# Tuning a minibinder against a PfkB domain protein

The target is a carbohydrate kinase PfkB domain-containing protein from Planctomycetaceae, and the binder is a 90-residue minibinder.

Target sequence: MRVVTFGEVMIRLAPEGLLRVRQVLPGRFEATFGGGELNVAVSIAHQGGQSAYLSSLPDNPLTDCLEQEMRKFGVDTGLLRRIDRGRFGIYFVETGANQRGGTVIYDRDGTSISLEEADAYDFESAFSGAGWLHITGITPAISLPAAGAARAAVEAASAAGLTVSCDLNFRKKLWNWQPGTKNRRPGS

Starting design: SNVVTKEFETEDGLIVTVVIDKDENTVEITLRKGDKVATVTATLSSAALPTDGDPWVWFFPDEDTGDFLLVILLDEELYRLYYEDGELYQ

In silico complex, binder last:
């Protein structure tokens, strides 16, 4: 049974250990790929299952690196869309320690998935031979196009008889990525 | 037809009723758990809301804190409402 996950992946930038961003800039960060939906796809592949990750990303070397990482873990790369618009999203994270929680700084305006319209996706083809769609609440919260795409994905998966899982329990750190609609900031 | 109601229930028994009033451009959220009831209202837009179509509503609770995110897709408009400490933010 093949699982399709749909969402945004971003580049995660973390200072070494428990250092804060201002202690290392200008300097070095550990850069990895972060995204809940990709992590689920990787976890399934690690357990010997079949998974594919569906997303829209810019056609550039950052996406090349992501595809190499996906292949390393056995995640099917055939659903990853490369488009001529937008960018790869980035976030900085400071690991929490004796001081309670960590902090997150998002730089994700204008990402490719935030710009891609629902009708650009071929969900019928993407779900062919799949039994499961996984999404999270992050995807519909990204942008109007991404909300429309999330709706269309759920509708297409349901019509094709897939099981649809949706993470309805969010983490507090996800709320800190919504600048402009809240007065909360990371690390207040 | 211009007033749409959606209802959600969490695993710990909080019932959340969302009433979208397209004529008043408002959302009213009622939280009920046992005998406790609280209501908050927000204006969705200063402009007239689309009158056609049924809104698509996602509800994302944090059961540890009682916070939640509500995402409303109505035609070509997206509304994000965050509930924290008895207050509603957009």
């Amino acid at each position: 049974m093949r699982v399709v996950t749909f969402g945004e992946v971003m580049i995660r930038l973390a200072p070494e250990g428990l250092l804060r961003v201002r202690q290392v800039l200008p300097g070095r960060f550990e850069a990895t790929f972060g995204g809940g939906e990709l992590n689920v796809a990787v976890s399934i592949a690690h357990q010997g299952g079949q998974s594919a990750y569906l997303s829209s990303l810019p056609d550039n070397p950052l996406t090349d690196c992501l595809e190499q990482e996906m292949r390393k873990f056995g995640v099917d790369t055939g659903l990853l869309r490369r488009i001529d618009r937008g960018r790869f999203g980035i976030y900085f994270v400071e690991t929490g320690a004796n001081q309670r929680g960590g902090t997150v700084i998002y730089d994700r305006d204008g990402t490719s998935i935030s710009l891609e319209e629902a009708d650009a996706y071929d969900f019928e083809s993407a779900f062919s031979g799949a039994g499961w769609l996984h999404i999270t609440g992050i995807t519909p919260a990204i942008s109007l196009p991404a909300a429309g795409a999330a709706r269309a994905a759920v509708e297409a998966a349901s019509a094709a008889g897939l099981t649809v899982s949706c993470d309805l329990n969010f983490r507090k750190k996800l709320w800190n990525w919504q600048p402009g609609t809240k007065n909360r900031r990371p690390g207040s | 037809s211009n007033v749409v109601t959606k209802e959600f229930e969490t695993e710990d028994g909080l019932i959340v009723t969302v009433v979208i009033d397209k004529d008043e451009n408002t959302v009213e959220i009622t939280l009920r758990k046992g005998d406790k009831v609280a209501t908050v209202t927000a204006t969705l837009s200063s402009a007239a809301l689309p009158t056609d179509g049924d809104p698509w509503v996602w509800f994302f609770p944090d059961e540890d804190t009682g916070d939640f995110l509500l995402v409303i897709l109505l035609d070509e408009e997206l509304y994000r409402l965050y509930y924290e400490d008895g207050e509603l933010y957009q």

The binder lays strands 5 to 7 against a patch of target helices and loops. On strand 5, its Trp56 rests on the target's Arg151, Val154 and Glu155, Trp58 on Pro140, Ala150 and Arg151, and Phe60 on Gly137, Pro140 and Leu168. Strand 6 adds aliphatic side chains, and strand 7 mixes packing with polar contacts.

All structures and changes in binding here are predicted, not measured. Each design is built from and compared with the best so far, called the reference.

## 1. Phe60 to Tyr

With binder Phe60 changed to Tyr, predicted binding goes down. Phe sits against the target's Gly137, Pro140 and Leu168, while the variant has no reliable placement. The added hydroxyl may lack a partner in this arrangement.

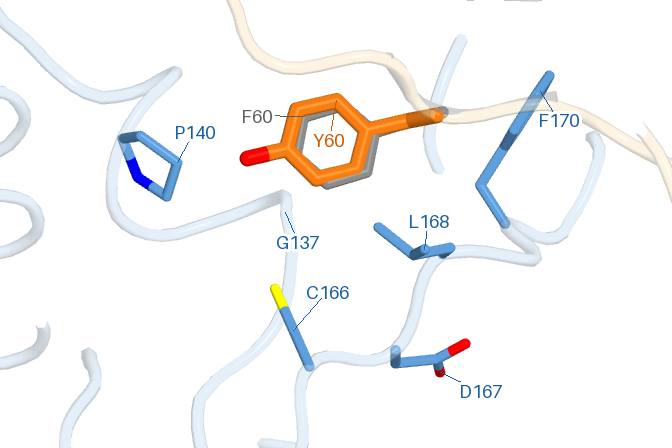
Phe60 to Tyr, overlaid on the earlier pose near Gly137, Pro140 and Leu168, with the old side chain gray, the new one orange and target residues blue. Throughout, dashed lines are the polar contacts of just the one model drawn; the description keeps to bonds found in a majority of the models.

## 2. Glu63 to Pro

For the Glu63 to Pro variant, we'd expect binding about on par with the reference's. Neither side chain holds a steady target contact from this binder loop, which may explain the tolerance. The binder shifts, and its Tyr82 leaves the target's Trp175. The reference keeps Glu.

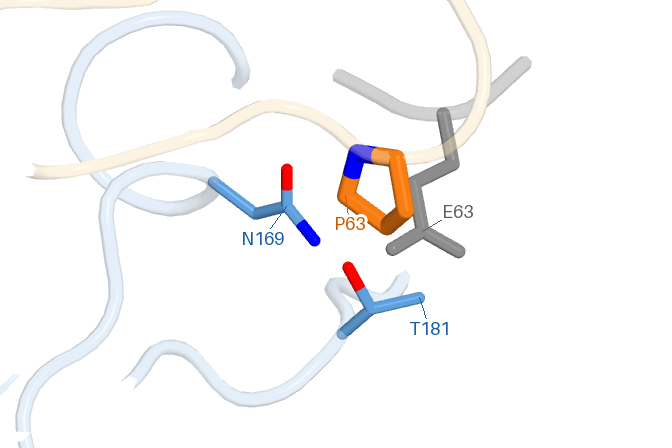
Glu63 to Pro, with target Asn169 and Thr181.

## 3. Glu77 to Val

When Glu77 becomes Val, predicted affinity falls. This strand 7 glutamate only grazes the target's Leu144, yet the variant cannot be placed with confidence. So light a contact does not explain the loss.

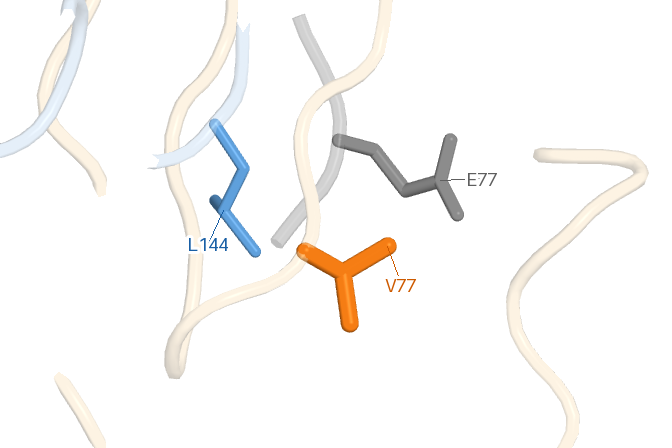
Glu77 to Val, beside target Leu144.

## 4. Arg80 to Val

Following Arg80 to Val, the binder is predicted to bind more weakly. From strand 7, Arg lies against the target's Ala141 and hydrogen-bonds to its backbone. Valine's short, nonpolar side chain cannot make that bond, a likely reason the variant's pose is uncertain.

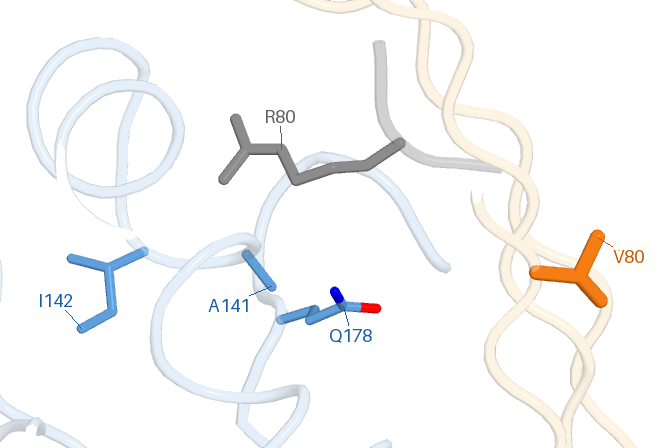
Arg80 to Val, overlaid on the earlier pose near target Ala141, Ile142 and Gln178.

## 5. Leu78 to Ile

The Leu78 to Ile variant performs worse than the reference in the model. Leu, also on strand 7, nestles against the target's Ser143, Leu144 and Ala147, and no dependable pose emerges with Ile. Isoleucine is similarly greasy but branches closer to the backbone, so shape probably matters.

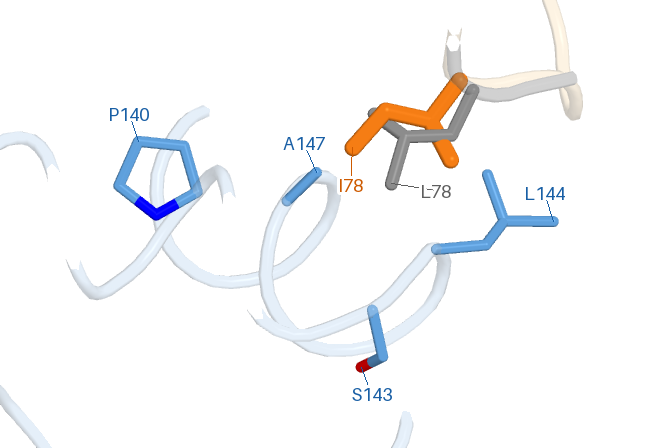
Leu78 to Ile, overlaid on the earlier pose near target Ser143, Leu144 and Ala147.

## 6. Leu78 to Arg

Given Leu78 to Arg, the model expects diminished binding. A long, charged side chain replaces leucine at the largely nonpolar patch around the target's Leu144 and Ala147, and the placement is again doubtful. Together, the two substitutions suggest this spot favors both leucine's shape and its hydrophobicity.

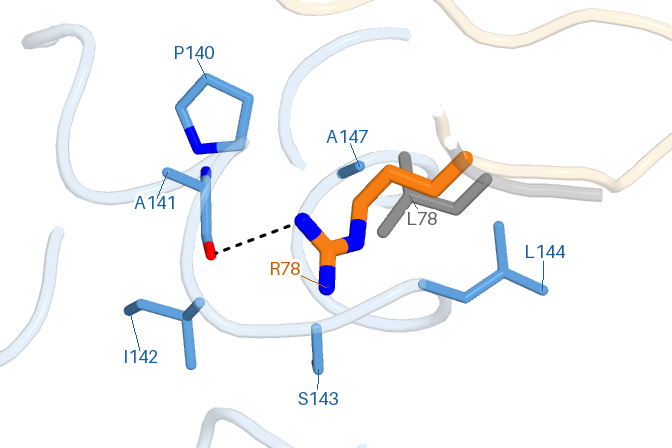
Leu78 to Arg, with target Ser143, Leu144 and Ala147.

## 7. Asp62 to Ile

Changing Asp62 to Ile sends predicted binding down. The aspartate, on strand 5, just brushes the target's Phe170. A hydrophobic neighbor might seem to suit that ring, but the variant finds no convincing pose, and the contacts leave the cause open.

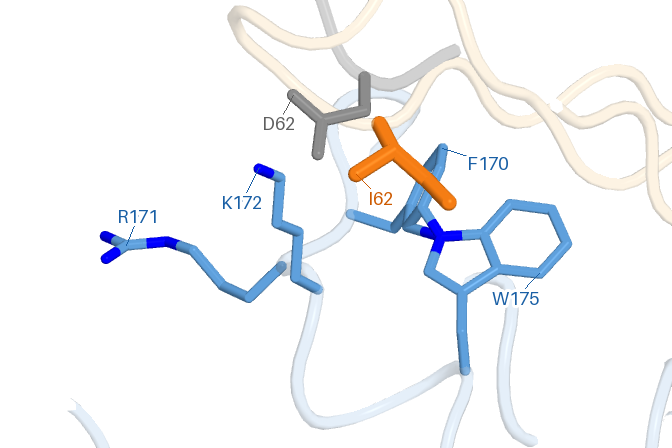
Asp62 to Ile, overlaid on the earlier pose near target Phe170, Arg171 and Lys172.

## 8. Leu69 to Glu

With Leu69 changed to Glu, we'd expect weaker binding than the reference's. Leu reaches from strand 6 to the target's Trp175, whereas the variant's position is unresolved. A carboxylate is probably a poor substitute against that aromatic surface.

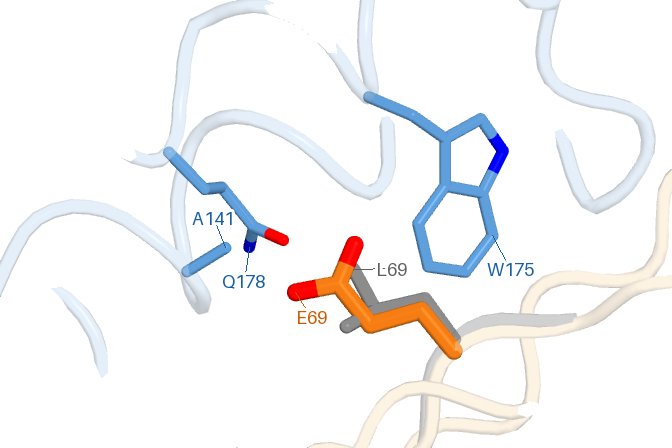
Leu69 to Glu, overlaid on the earlier pose near target Ala141, Trp175 and Gln178.

## 9. Leu49 to Pro

For the Leu49 to Pro variant, predicted affinity rises sharply. Neither residue touches the target consistently from this loop, but the binder repositions. Its Pro50 now meets the target's Val154, Trp58 reaches Cys166, and Leu69 reaches Leu168. Meanwhile, binder Trp56 leaves Val154 and Glu155, and Tyr82 leaves Trp175.

Proline restricts the backbone, so it may act indirectly, shaping the loop to allow a better fit. This design becomes the reference.

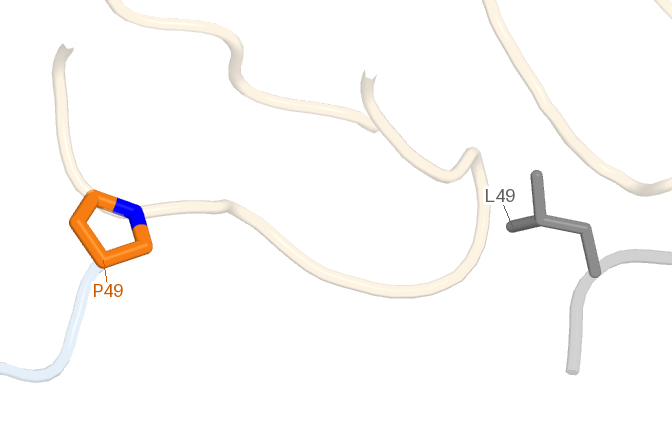
Leu49 to Pro, with the old binder overlaid on the new pose and no target residue close enough to draw.

## 10. Trp58 to Phe

Following Trp58 to Phe, the binder is predicted to bind far more weakly. In the reference, Trp spans the target's Ile135, Pro140, Val154 and Cys166. The variant has no trustworthy pose, perhaps because a single ring cannot fill this broad hydrophobic site.

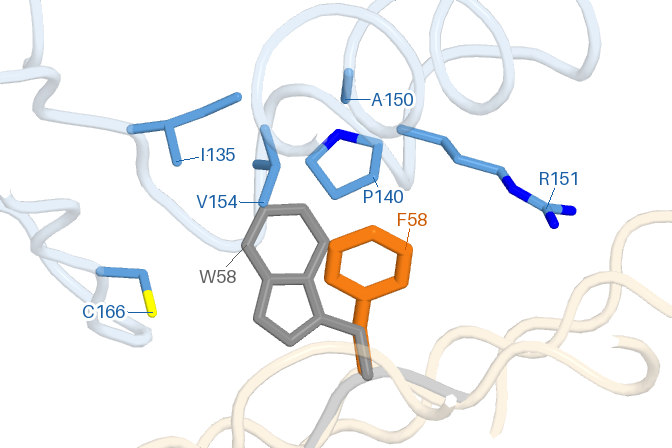
Trp58 to Phe, overlaid on the earlier pose near target Ile135, Pro140, Val154 and Cys166.

## 11. Trp56 to Phe

In the model, the Trp56 to Phe variant does worse than the reference. Both rings lie against the target's Arg151, so the contact itself survives. Tryptophan's larger, more electron-rich face is plausibly the better partner for arginine.

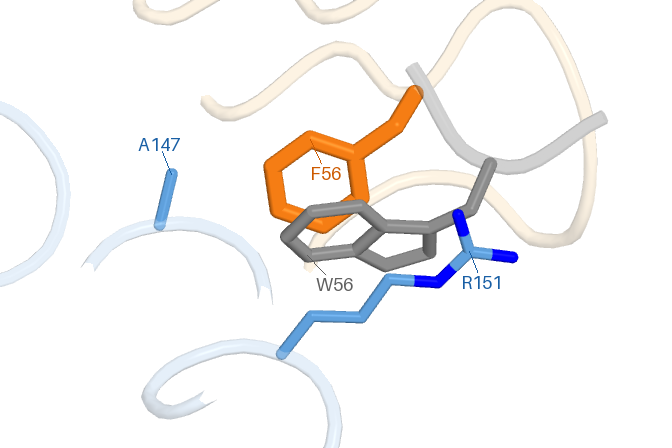
Trp56 to Phe, with target Ala147 and Arg151.

## 12. Trp56 to His

Given Trp56 to His, the model expects greatly diminished binding. Where Trp and Phe both settle against the target's Arg151, His yields no secure placement. Its smaller, more polar ring fits the idea that this position needs a broad aromatic surface.

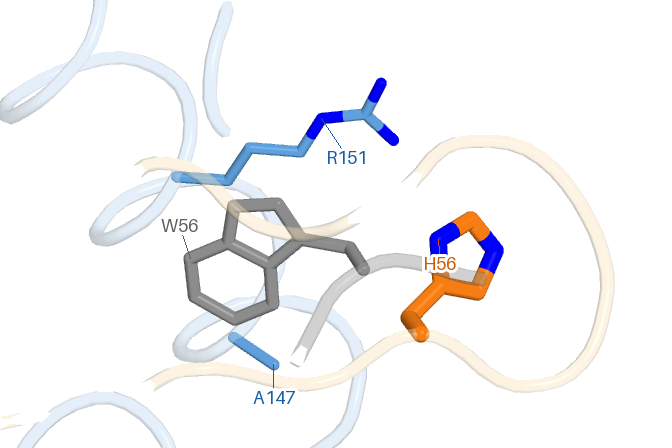
Trp56 to His, with target Ala147 and Arg151.

## 13. Phe60 to Trp

With Phe60 changed to Trp, predicted binding goes up by a large margin. Trp retains phenylalanine's contacts with the target's Thr136, Gly137 and Cys166, and trades Pro140, Asp167 and Leu168 for Ile138 and Arg171.

The pose moves too. Binder Pro49 now touches the target's Val154 and Val164, and Thr51 meets Ser158, while Pro50 and Trp58 leave Val154 and Leu69 leaves Leu168. The gain may owe as much to this reseating as to the bigger ring. This design, carrying Pro49 and Trp60, is the new reference.

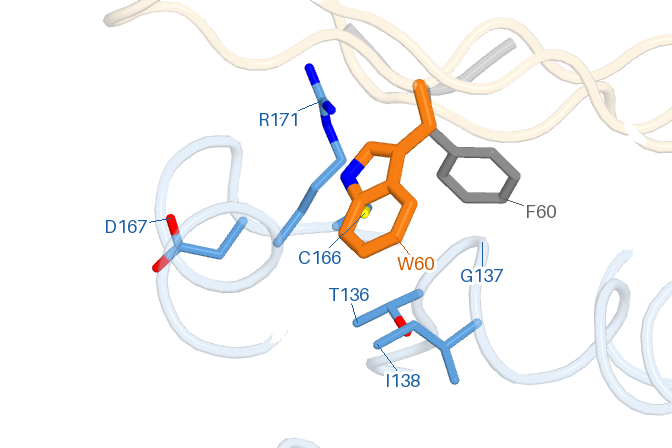
Phe60 to Trp, with the old binder overlaid on the new pose near target Gly137, Ile138, Cys166 and Arg171.

## 14. Trp56 to Phe, alongside Trp60

For Trp56 to Phe in this setting, we'd expect weaker binding than the reference's. Trp touches the target's Pro140 and Arg151, but Phe keeps only Arg151. Also lost are the hydrogen bond from binder Gly53's backbone to Arg151 and the salt bridge between binder Glu84 and target Arg184. Again, the larger ring seems to seat the binder better.

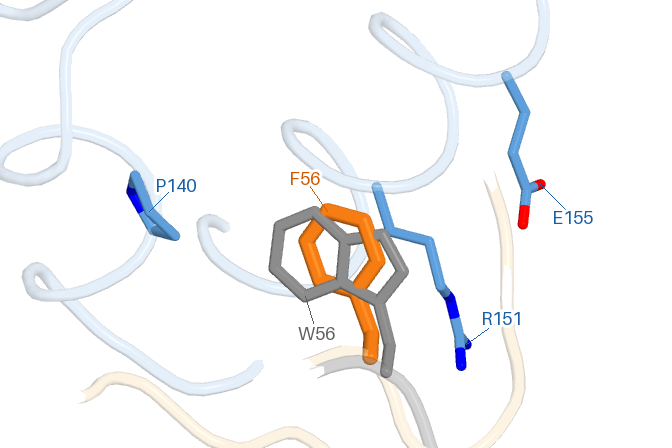
Trp56 to Phe, with target Pro140, Arg151 and Glu155.

## 15. Trp60 to Gln

When Trp60 becomes Gln, predicted affinity rises. Gln stays against the target's Thr136 and Gly137, gives up Ile138 and Arg171, and hydrogen-bonds to the backbone of Gly137 and Cys166. Its flexible amide may reach backbone groups that tyrosine's rigidly held hydroxyl could not, though Tyr was tried in a different background.

As the binder shifts, its Asp52 forms a salt bridge with the target's Arg151, while also nearing the like-charged Glu155, and Trp58 regains Val154. Binder Thr51, Leu73 and Leu78 lose Ser158, Arg151 and Ala147, respectively. Gln60 joins Pro49 in the new reference.

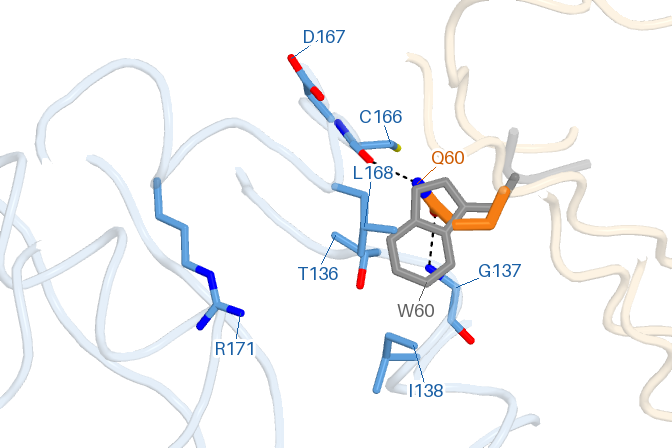
Trp60 to Gln, with target Thr136, Gly137, Cys166 and Arg171.

## 16. Pro61 to Glu

Following Pro61 to Glu, the binder is predicted to bind much more weakly. Pro, on strand 5, only skims the target's Leu168, and Glu makes no lasting contact. The pose changes, bringing binder Leu69 onto the target's Gly137 but pulling Ala47 off Cys166 and Pro49 off Val164 and Cys166. Proline's value here probably lies in holding the backbone's shape.

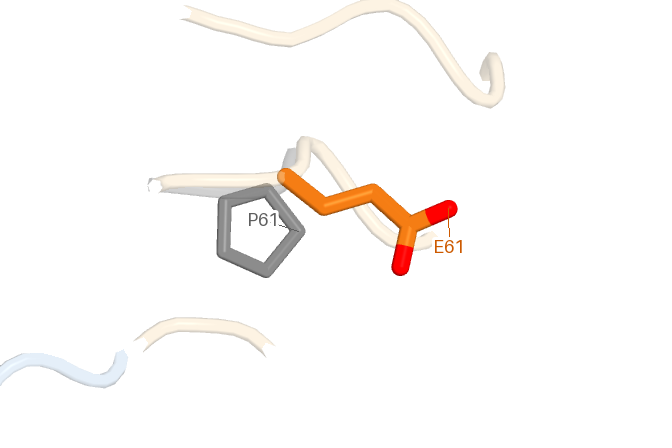
Pro61 to Glu, with no target residue close enough to draw.

## What this target wants

The best design overall is design 15, carrying Leu49 to Pro and Phe60 to Gln. Its modelled interface is confident, and its predicted binding is far better than the starting design's.

Final design: SNVVTKEFETEDGLIVTVVIDKDENTVEITLRKGDKVATVTATLSSAAPPTDGDPWVWFQPDEDTGDFLLVILLDEELYRLYYEDGELYQ

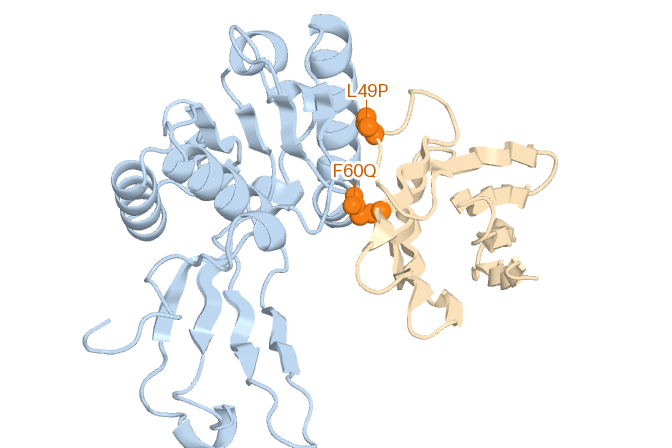
The final complex, with the target pale blue, the binder pale orange and side chains that differ from the start as orange spheres.

The predictions favor tryptophan at two binder positions on strand 5: Trp58 in the hydrophobic site around the target's Ile135, Pro140, Val154 and Cys166, and Trp56 against Arg151. At position 60 they favor glutamine, which bonds to the target's backbone at Gly137 and Cys166, although tryptophan also improves on phenylalanine.

Around this core, they favor binder Leu78 against the target's Ser143 and Leu144, Arg80 bonding to the backbone of Ala141, and prolines at 49 and 61, probably for shape. Binder Asp52 and Glu63 form salt bridges with the target's Arg151 and Lys173 in the final pose, though their value there is untested.

The predictions argue against smaller rings at 56 or 58 and glutamate at 61. In the starting background, they also disfavor Tyr at 60, charge at 69 or 78, and Ile or Val in place of Asp62, Glu77, Leu78 or Arg80, even where the original residue hardly meets the target.